User: The target is the iron-sulfur cluster assembly protein CyaY from Burkholderiales.

Target sequence: MPAQTAPTPMSDAEFHAVTARVLASVEGAVDRWLQDDVIDIDTQRTGGLLELGFPNGSKIVLNTQPPLHELWMAARSGGFHFKHARGRWLDRDEREFFEMLSRCASEQAGVALRFDAPD

Starting minibinder: DDDEDEEIEDELLDYLIKIMKIALKLNENGEELSIEERKEAIERFKKLLEEFKKKFGPKAEEYVEYFEFLEEIYEEEVEEAENQ

Expert: All structures here are computer models, and their effects on binding are predicted rather than measured.

User: The first trial is Lys21Arg/Glu62Asp/Tyr66Val/Ile73Val in the binder. On the target, Lys21 pairs with Glu51 and touches Leu49, Glu62 hydrogen-bonds to the Gly79 backbone, Tyr66 rests on Trp72 and His81, and Ile73 on Pro67 and Leu68. What happens?

Expert: Predicted binding is greatly reduced, so the start remains the working design. Arg21 keeps the lysine's contacts, but Asp62 has no stable partner, Val66 loses target His81, and Val73 only grazes target Pro67. These shorter side chains probably leave the second helix less well seated.

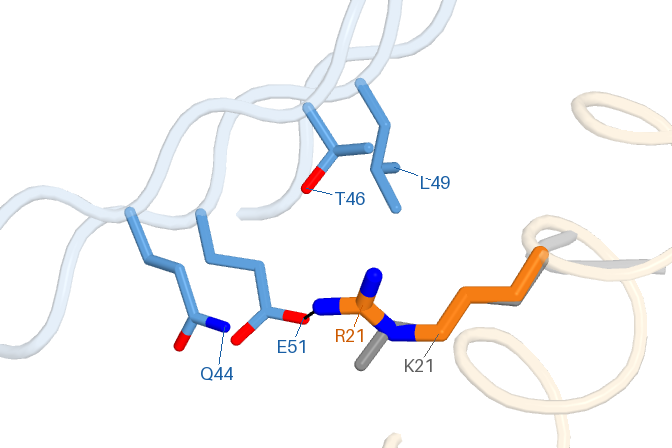
Lys21Arg near target Leu49 and Glu51, with the old side chain gray, the new one orange and target residues blue. The close-ups each come from a single predicted structure, whose polar contacts are dashed; a bond that most other predictions lack is treated as absent in the text.

User: What about Ile17Trp/Met20Tyr? In the first helix, Ile17 lies against target Glu51 and Val61, and Met20 against target Leu49 and Asn63.

Expert: The pair is predicted to be severely damaging. No reliable bound arrangement emerges, so new contacts cannot be read. Two large rings may crowd the target's strands, but neither can be blamed alone.

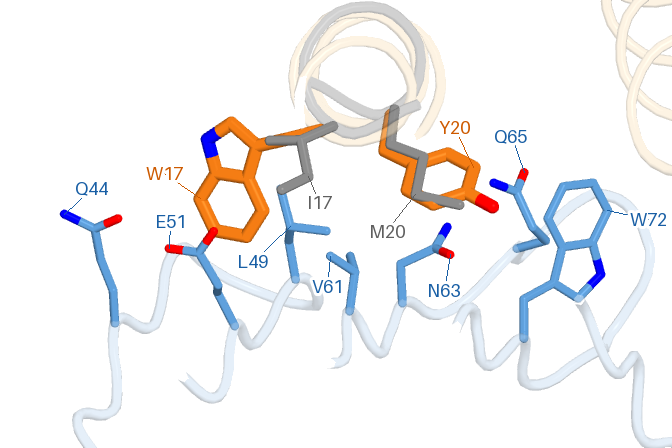
Ile17Trp/Met20Tyr with target Leu49, Glu51, Val61 and Asn63.

User: Next is Glu6Leu/Glu9Asn/Ala23Glu/Ile73Ala. Glu6 forms a salt bridge with target Arg76, which Glu9 brushes. Ala23 grazes target Gln65, and Ile73 covers target Pro67 and Leu68.

Expert: Predicted binding is reduced. Asn9 and Glu23 gain hydrogen bonds to the target's Arg76 backbone and Gln65, respectively. However, Leu6 cannot form the salt bridge, Ala73 falls out of contact, and binder Asn27 loses its hold on target Gln65, Pro66 and Pro67. The losses apparently outweigh the gains.

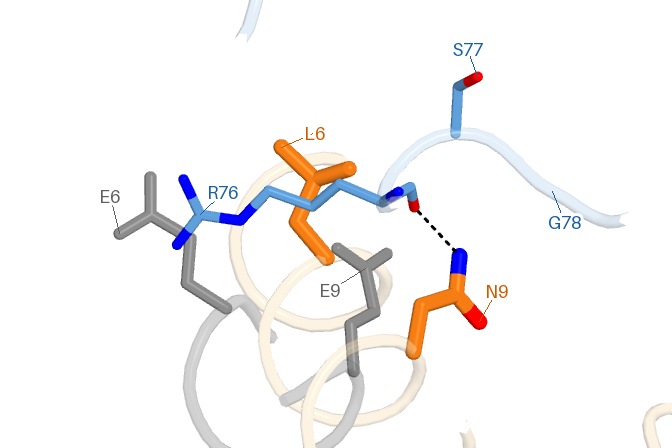
Glu6Leu/Glu9Asn beside target Arg76, Ser77 and Gly78.

User: And Leu16Met/Leu24Asn/Leu49Ile/Tyr63Met? Leu16 hardly reaches target Ala74, Leu24 sits on target Thr46 and Gly48, and Tyr63 touches target Gly79 and bonds to its backbone. The binder's Leu49 has no lasting target contact.

Expert: This set improves predicted binding and becomes the working design. Met16 spreads over target Ala74, Gly78 and Gly79, and Met63 lies on target Trp72 and Gly79. Asn24 hydrogen-bonds to the target's Thr46 backbone and touches its Leu49, while binder Ile49 stays out of contact. Flexible methionines plausibly suit a surface of small residues, and an amide suits exposed backbone, though their shares cannot be separated.

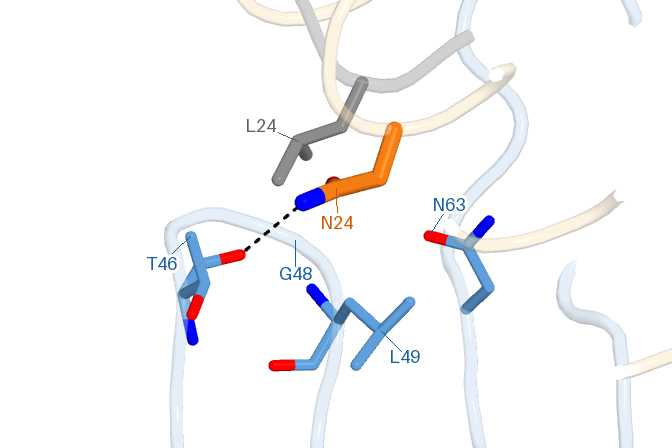
Leu24Asn among target Thr46, Gly48, Leu49 and Asn63.

User: How does Glu62Arg/Met63Phe fare? Glu62 now hydrogen-bonds to target His81, and Met63 touches target Trp72 and Gly79.

Expert: Predicted binding is about unchanged, and the working design stays. Arg62 only skims target Gly79, while Phe63 keeps target Trp72. The binder shifts, gaining contacts from its N-terminus to target Gly79, Phe80 and Arg92 but losing some along the first helix, which may even out.

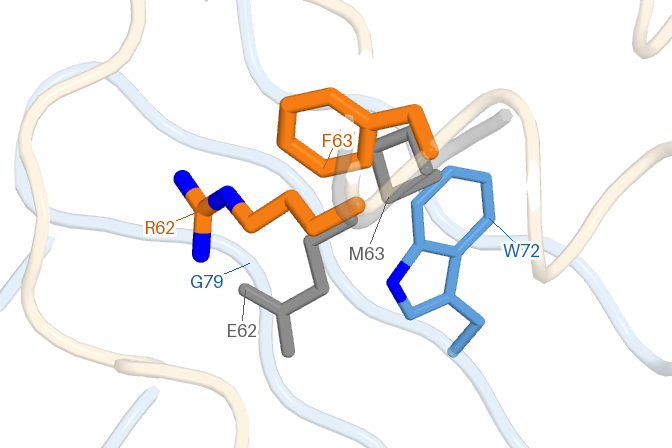
Glu62Arg/Met63Phe near target Trp72 and Gly79, with the old binder overlaid on the new pose.

User: Then Tyr66Gln/Phe69Lys? Tyr66 rests on target Trp72 and His81 and hydrogen-bonds to His81 and Arg92. Phe69 touches target Leu68.

Expert: These replacements are predicted to be advantageous and join the working design. Gln66 still lies on target Trp72 and His81 and gains a hydrogen bond to target Glu70, while Lys69 maintains the Leu68 contact. Glutamine seems to combine enough length for packing with a well-placed polar tip, although the lysine may also contribute.

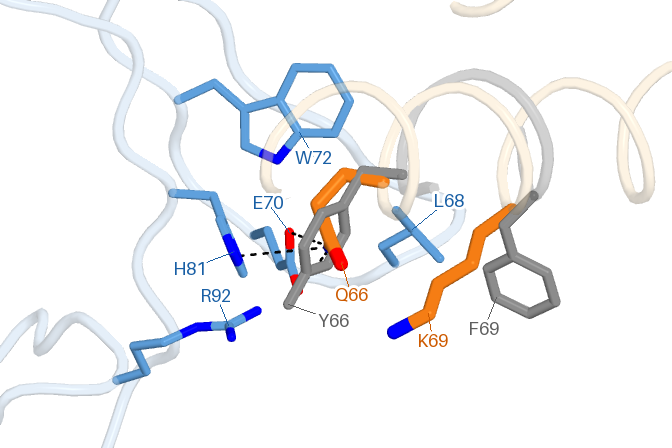
Tyr66Gln/Phe69Lys with target Leu68, Glu70, Trp72 and His81.

User: Consider Asp10Ala/Glu62Arg/Leu70Glu/Tyr74Val. Asp10 pairs with target Arg76, and Glu62 with target Arg92 while bonding to His81. Leu70 covers target Pro67, Leu68 and Trp72, and Tyr74 brushes target Gln65 and Pro67.

Expert: Predicted binding is sharply reduced. Ala10 loses the salt bridge, Glu70 retains only target Pro67, and Val74 remains marginal. Arg62 pairs with target Asp93 but approaches the like-charged Arg95. Since Arg62 appears in an earlier tolerated pair, the likelier costs are the lost Arg76 pairing and a charge on a hydrophobic patch.

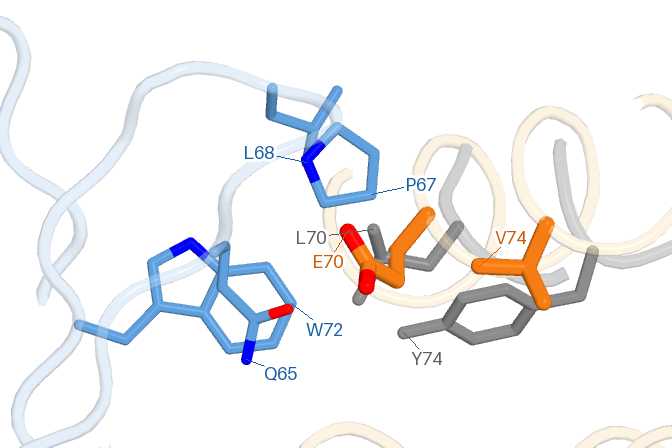
Leu70Glu/Tyr74Val facing target Gln65, Pro67, Leu68 and Trp72.

User: What does Glu62Gln/Phe67Tyr do? Glu62 engages target His81 and Arg92, and Phe67 leans on target Trp72.

Expert: It is predicted to be tolerated, with no real gain, and is not kept. Gln62 touches target Arg92 without a salt bridge, and Tyr67 stays on target Trp72. The charge at binder position 62 therefore looks dispensable here.

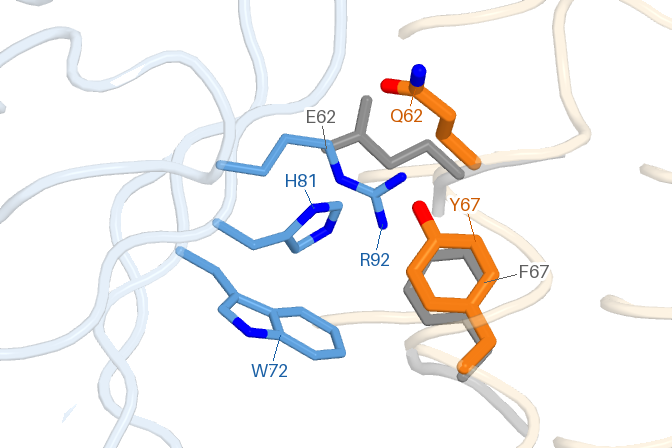
Glu62Gln/Phe67Tyr beside target Trp72, His81 and Arg92.

User: And Glu62Asp/Met63Phe/Val64Leu/Gln66Lys? On the target, Glu62 holds His81 and Arg92, Met63 covers Trp72, Gly79 and Phe80, and Gln66 bonds to Glu70 while touching Trp72 and His81. Val64 has no steady partner.

Expert: The combination is predicted to be damaging. Asp62 keeps the Arg92 salt bridge but loses target His81, which Phe63 now touches, and Leu64 makes no contact. Lys66 pairs with target Glu70 but comes close to target Lys83. That repulsion may contribute, though the contacts do not clearly explain the decline.

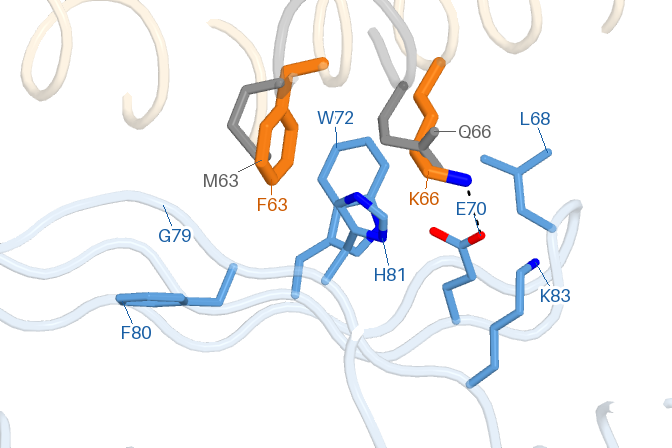
Met63Phe/Gln66Lys with target Glu70, Trp72, His81 and Lys83.

User: Now Leu12Arg/Met20Phe/Lys54Glu/Glu62Asp. Leu12 and Lys54 have no stable target contacts. Met20 lies on target Val61, Asn63, Trp72 and Ala74, and Glu62 engages target His81 and Arg92.

Expert: Predicted binding is improved, making this the working design. Arg12 reaches the backbone of target Arg76 and Ser77 with hydrogen bonds. Phe20 keeps the methionine's contacts and adds target Met73. Asp62 preserves the His81 bond and Arg92 salt bridge, and Glu54 stays off the target. The new loop anchor and fuller packing on the strands are the likely gains. An aromatic ring evidently fits at position 20, so the earlier loss may stem from Trp17 or the tyrosine's hydroxyl.

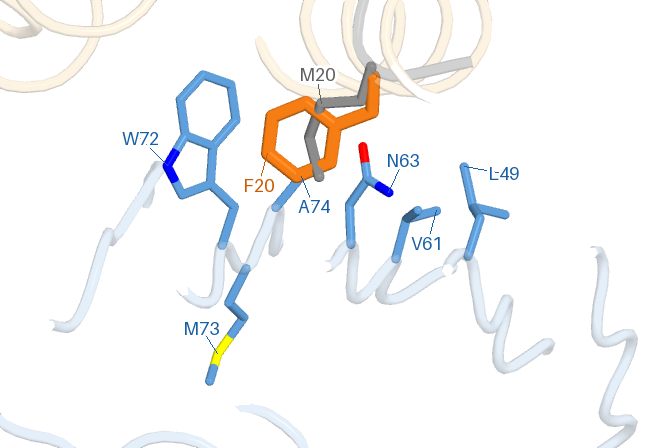
Met20Phe against target Val61, Asn63, Trp72, Met73 and Ala74.

User: What of Asn24Thr/Asn27Leu/Asp62Tyr/Met63Asn? On the target, Asn24 bonds to Asn63 and the Thr46 backbone, and Asn27 bonds to Gln65 beside Pro66 and Pro67. Asp62 holds His81 and Arg92, and Met63 spans Trp72, Gly79, Phe80 and His81.

Expert: The result is reduced predicted binding. Thr24 loses the Thr46 bond, Leu27 the Gln65 bond, and Tyr62 both polar links. Asn63 of the binder bonds to target Gly79 and His81 but leaves Trp72 and Phe80. Its new bonds probably cannot repay the lost packing and polar contacts.

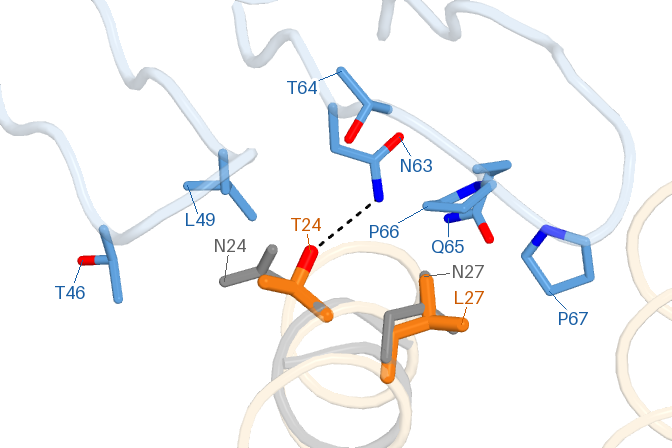
Asn24Thr/Asn27Leu near target Thr46, Asn63, Gln65 and Pro67.

User: Next comes Lys21Ile/Met63Phe/Gln66Asn/Phe67Tyr. Lys21 pairs with target Glu51, close to target Lys59. Met63 spans target Trp72 and Gly79 to His81, Gln66 bonds to target Glu70, and Phe67 touches target Trp72.

Expert: This set is predicted to be damaging. Ile21 gives up the salt bridge, Phe63 touches only target Gly78 and Gly79, and the shorter Asn66 bonds to target His81 instead of Glu70. Binder Asp62 also loses its His81 bond. Tyr67 keeps target Trp72 and is tolerated in an earlier trial, so the other replacements are likelier causes.

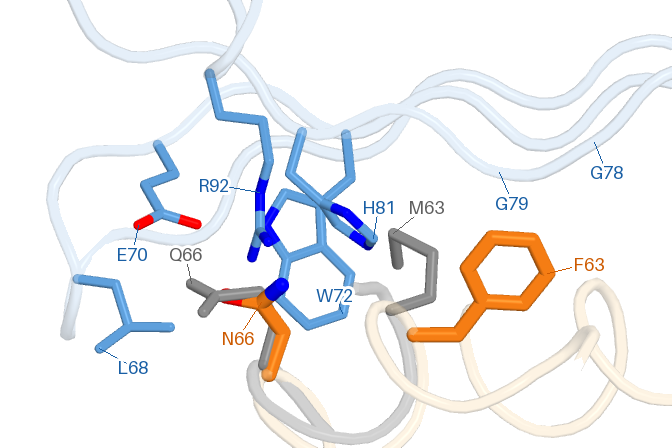
Met63Phe/Gln66Asn with target Glu70, Trp72, Gly79 and His81.

User: How about Glu9Lys/Asp10Glu/Lys21Arg/Glu28Val? Glu9 brushes target Arg76, Asp10 pairs with it, and Lys21 pairs with target Glu51. Glu28 touches target Gly47 and bonds to the Gly48 backbone.

Expert: Predicted binding is essentially unchanged, so nothing is carried forward. Glu10 and Arg21 preserve the salt bridges, and Lys9 lies against target Arg76. Val28 loses its hydrogen bond, but binder Asn24 gains bonds to the backbone of target Gly48 and Leu49, perhaps compensating.

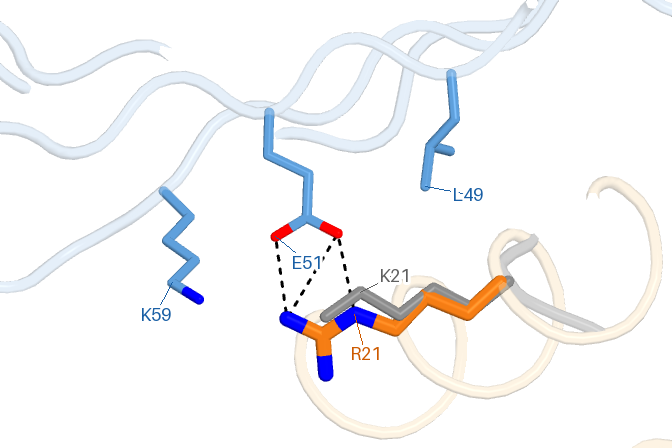
Lys21Arg beside target Leu49, Glu51 and Lys59.

User: And Asn24Met/Glu28His/Asp62Thr/Met63Tyr? On the target, Asn24 bonds to Thr46 and Asn63, Glu28 to Gly48, and Asp62 to His81 and Arg92. Met63 covers Trp72 and Gly79 to His81.

Expert: A large reduction in binding is predicted. Met24 touches target Thr46 and Leu49 without hydrogen bonds, while His28 and Thr62 scarcely reach their former partners. Tyr63 bonds to the backbone of target Met73 and Phe80 but leaves Trp72. Weakening both helices' contacts at once probably explains the size of the loss.

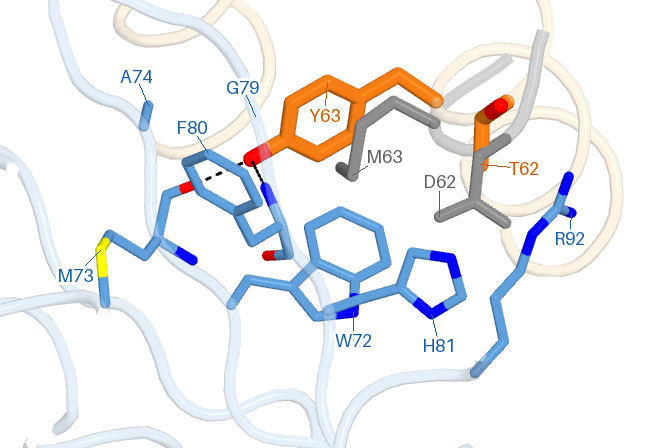
Asp62Thr/Met63Tyr with target Trp72, Met73, Phe80, His81 and Arg92.

User: What happens with Ala60Leu/Phe67Met? Ala60 has no steady target contact, and Phe67 rests on target Trp72.

Expert: Both together are predicted to be tolerated, and the working design stands. Leu60 just grazes target Gly78 and Gly79. Met67 still lies on target Trp72, suggesting that this contact needs hydrophobic bulk more than a ring.

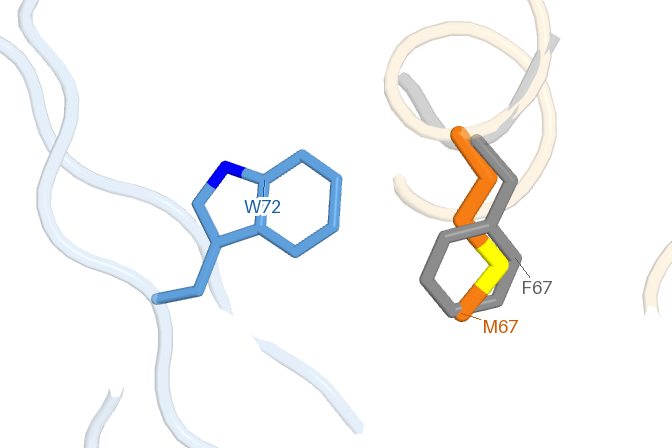
Phe67Met against target Trp72.

User: And Glu9Lys/Ala23Ser? Glu9 is only just in reach of target Arg76, as is Ala23 of target Asn63 and Gln65.

Expert: Predicted binding is again about unchanged. Lys9 remains marginal, and Ser23 gains a hydrogen bond to target Gln65. That bond may do little more than replace one to water.

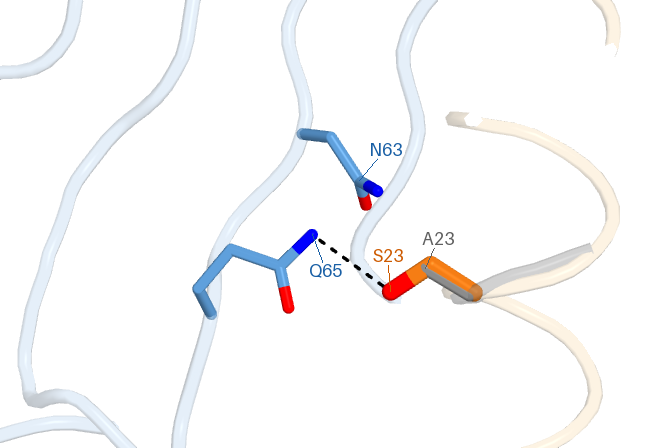
Ala23Ser near target Asn63 and Gln65.

User: Which design is best overall, and what does this target want?

Expert: The working design is best, with a confidently modelled interface and greatly improved predicted binding over the start. It carries Leu12Arg/Leu16Met/Met20Phe/Leu24Asn/Leu49Ile/Lys54Glu/Glu62Asp/Tyr63Met/Tyr66Gln/Phe69Lys.

Its sequence is: DDDEDEEIEDERLDYMIKIFKIANKLNENGEELSIEERKEAIERFKKLIEEFKEKFGPKAEDMVEQFEKLEEIYEEEVEEAENQ

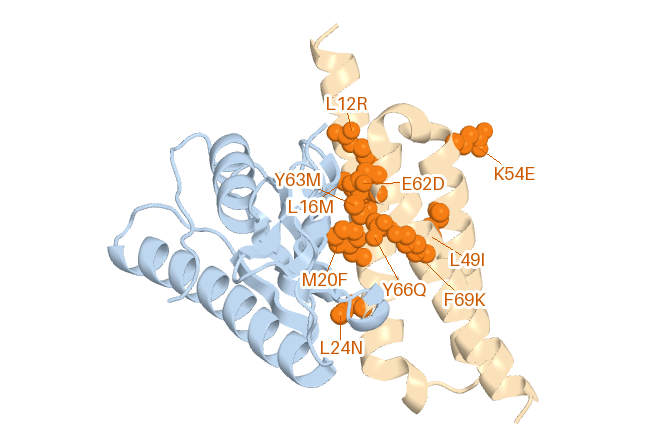
The whole final complex, with the target pale blue, the binder pale orange and side chains that differ from the start as orange spheres.

The predictions favor a hydrophobic center, although the grouped replacements leave individual contributions uncertain. Binder Leu13, Met16, Ile17 and Phe20 cover the target's strands around Val61 and Ala74. Flexible Met63 and a bulky side chain at 67 meet target Trp72, while Leu70 and Ile73 cover target Pro67 and Leu68.

Around that center, they favor polar groups with the right reach: binder acids at 6 and 10 for target Arg76, Arg12 for that loop's backbone, and a base at 21 for target Glu51. Binder amides at 24, 27 and 66 serve target Thr46, Gln65 and Glu70, respectively. An acid at 62 suits target His81 and Arg92 but appears replaceable.

The predictions disfavor combining Trp17 with Tyr20 in the binder, and sets that shrink Ile73, put a charge at 70, or abandon Asn24 or Gln66. Extra hydrogen bonds bring no predicted gain when they come at the expense of existing packing.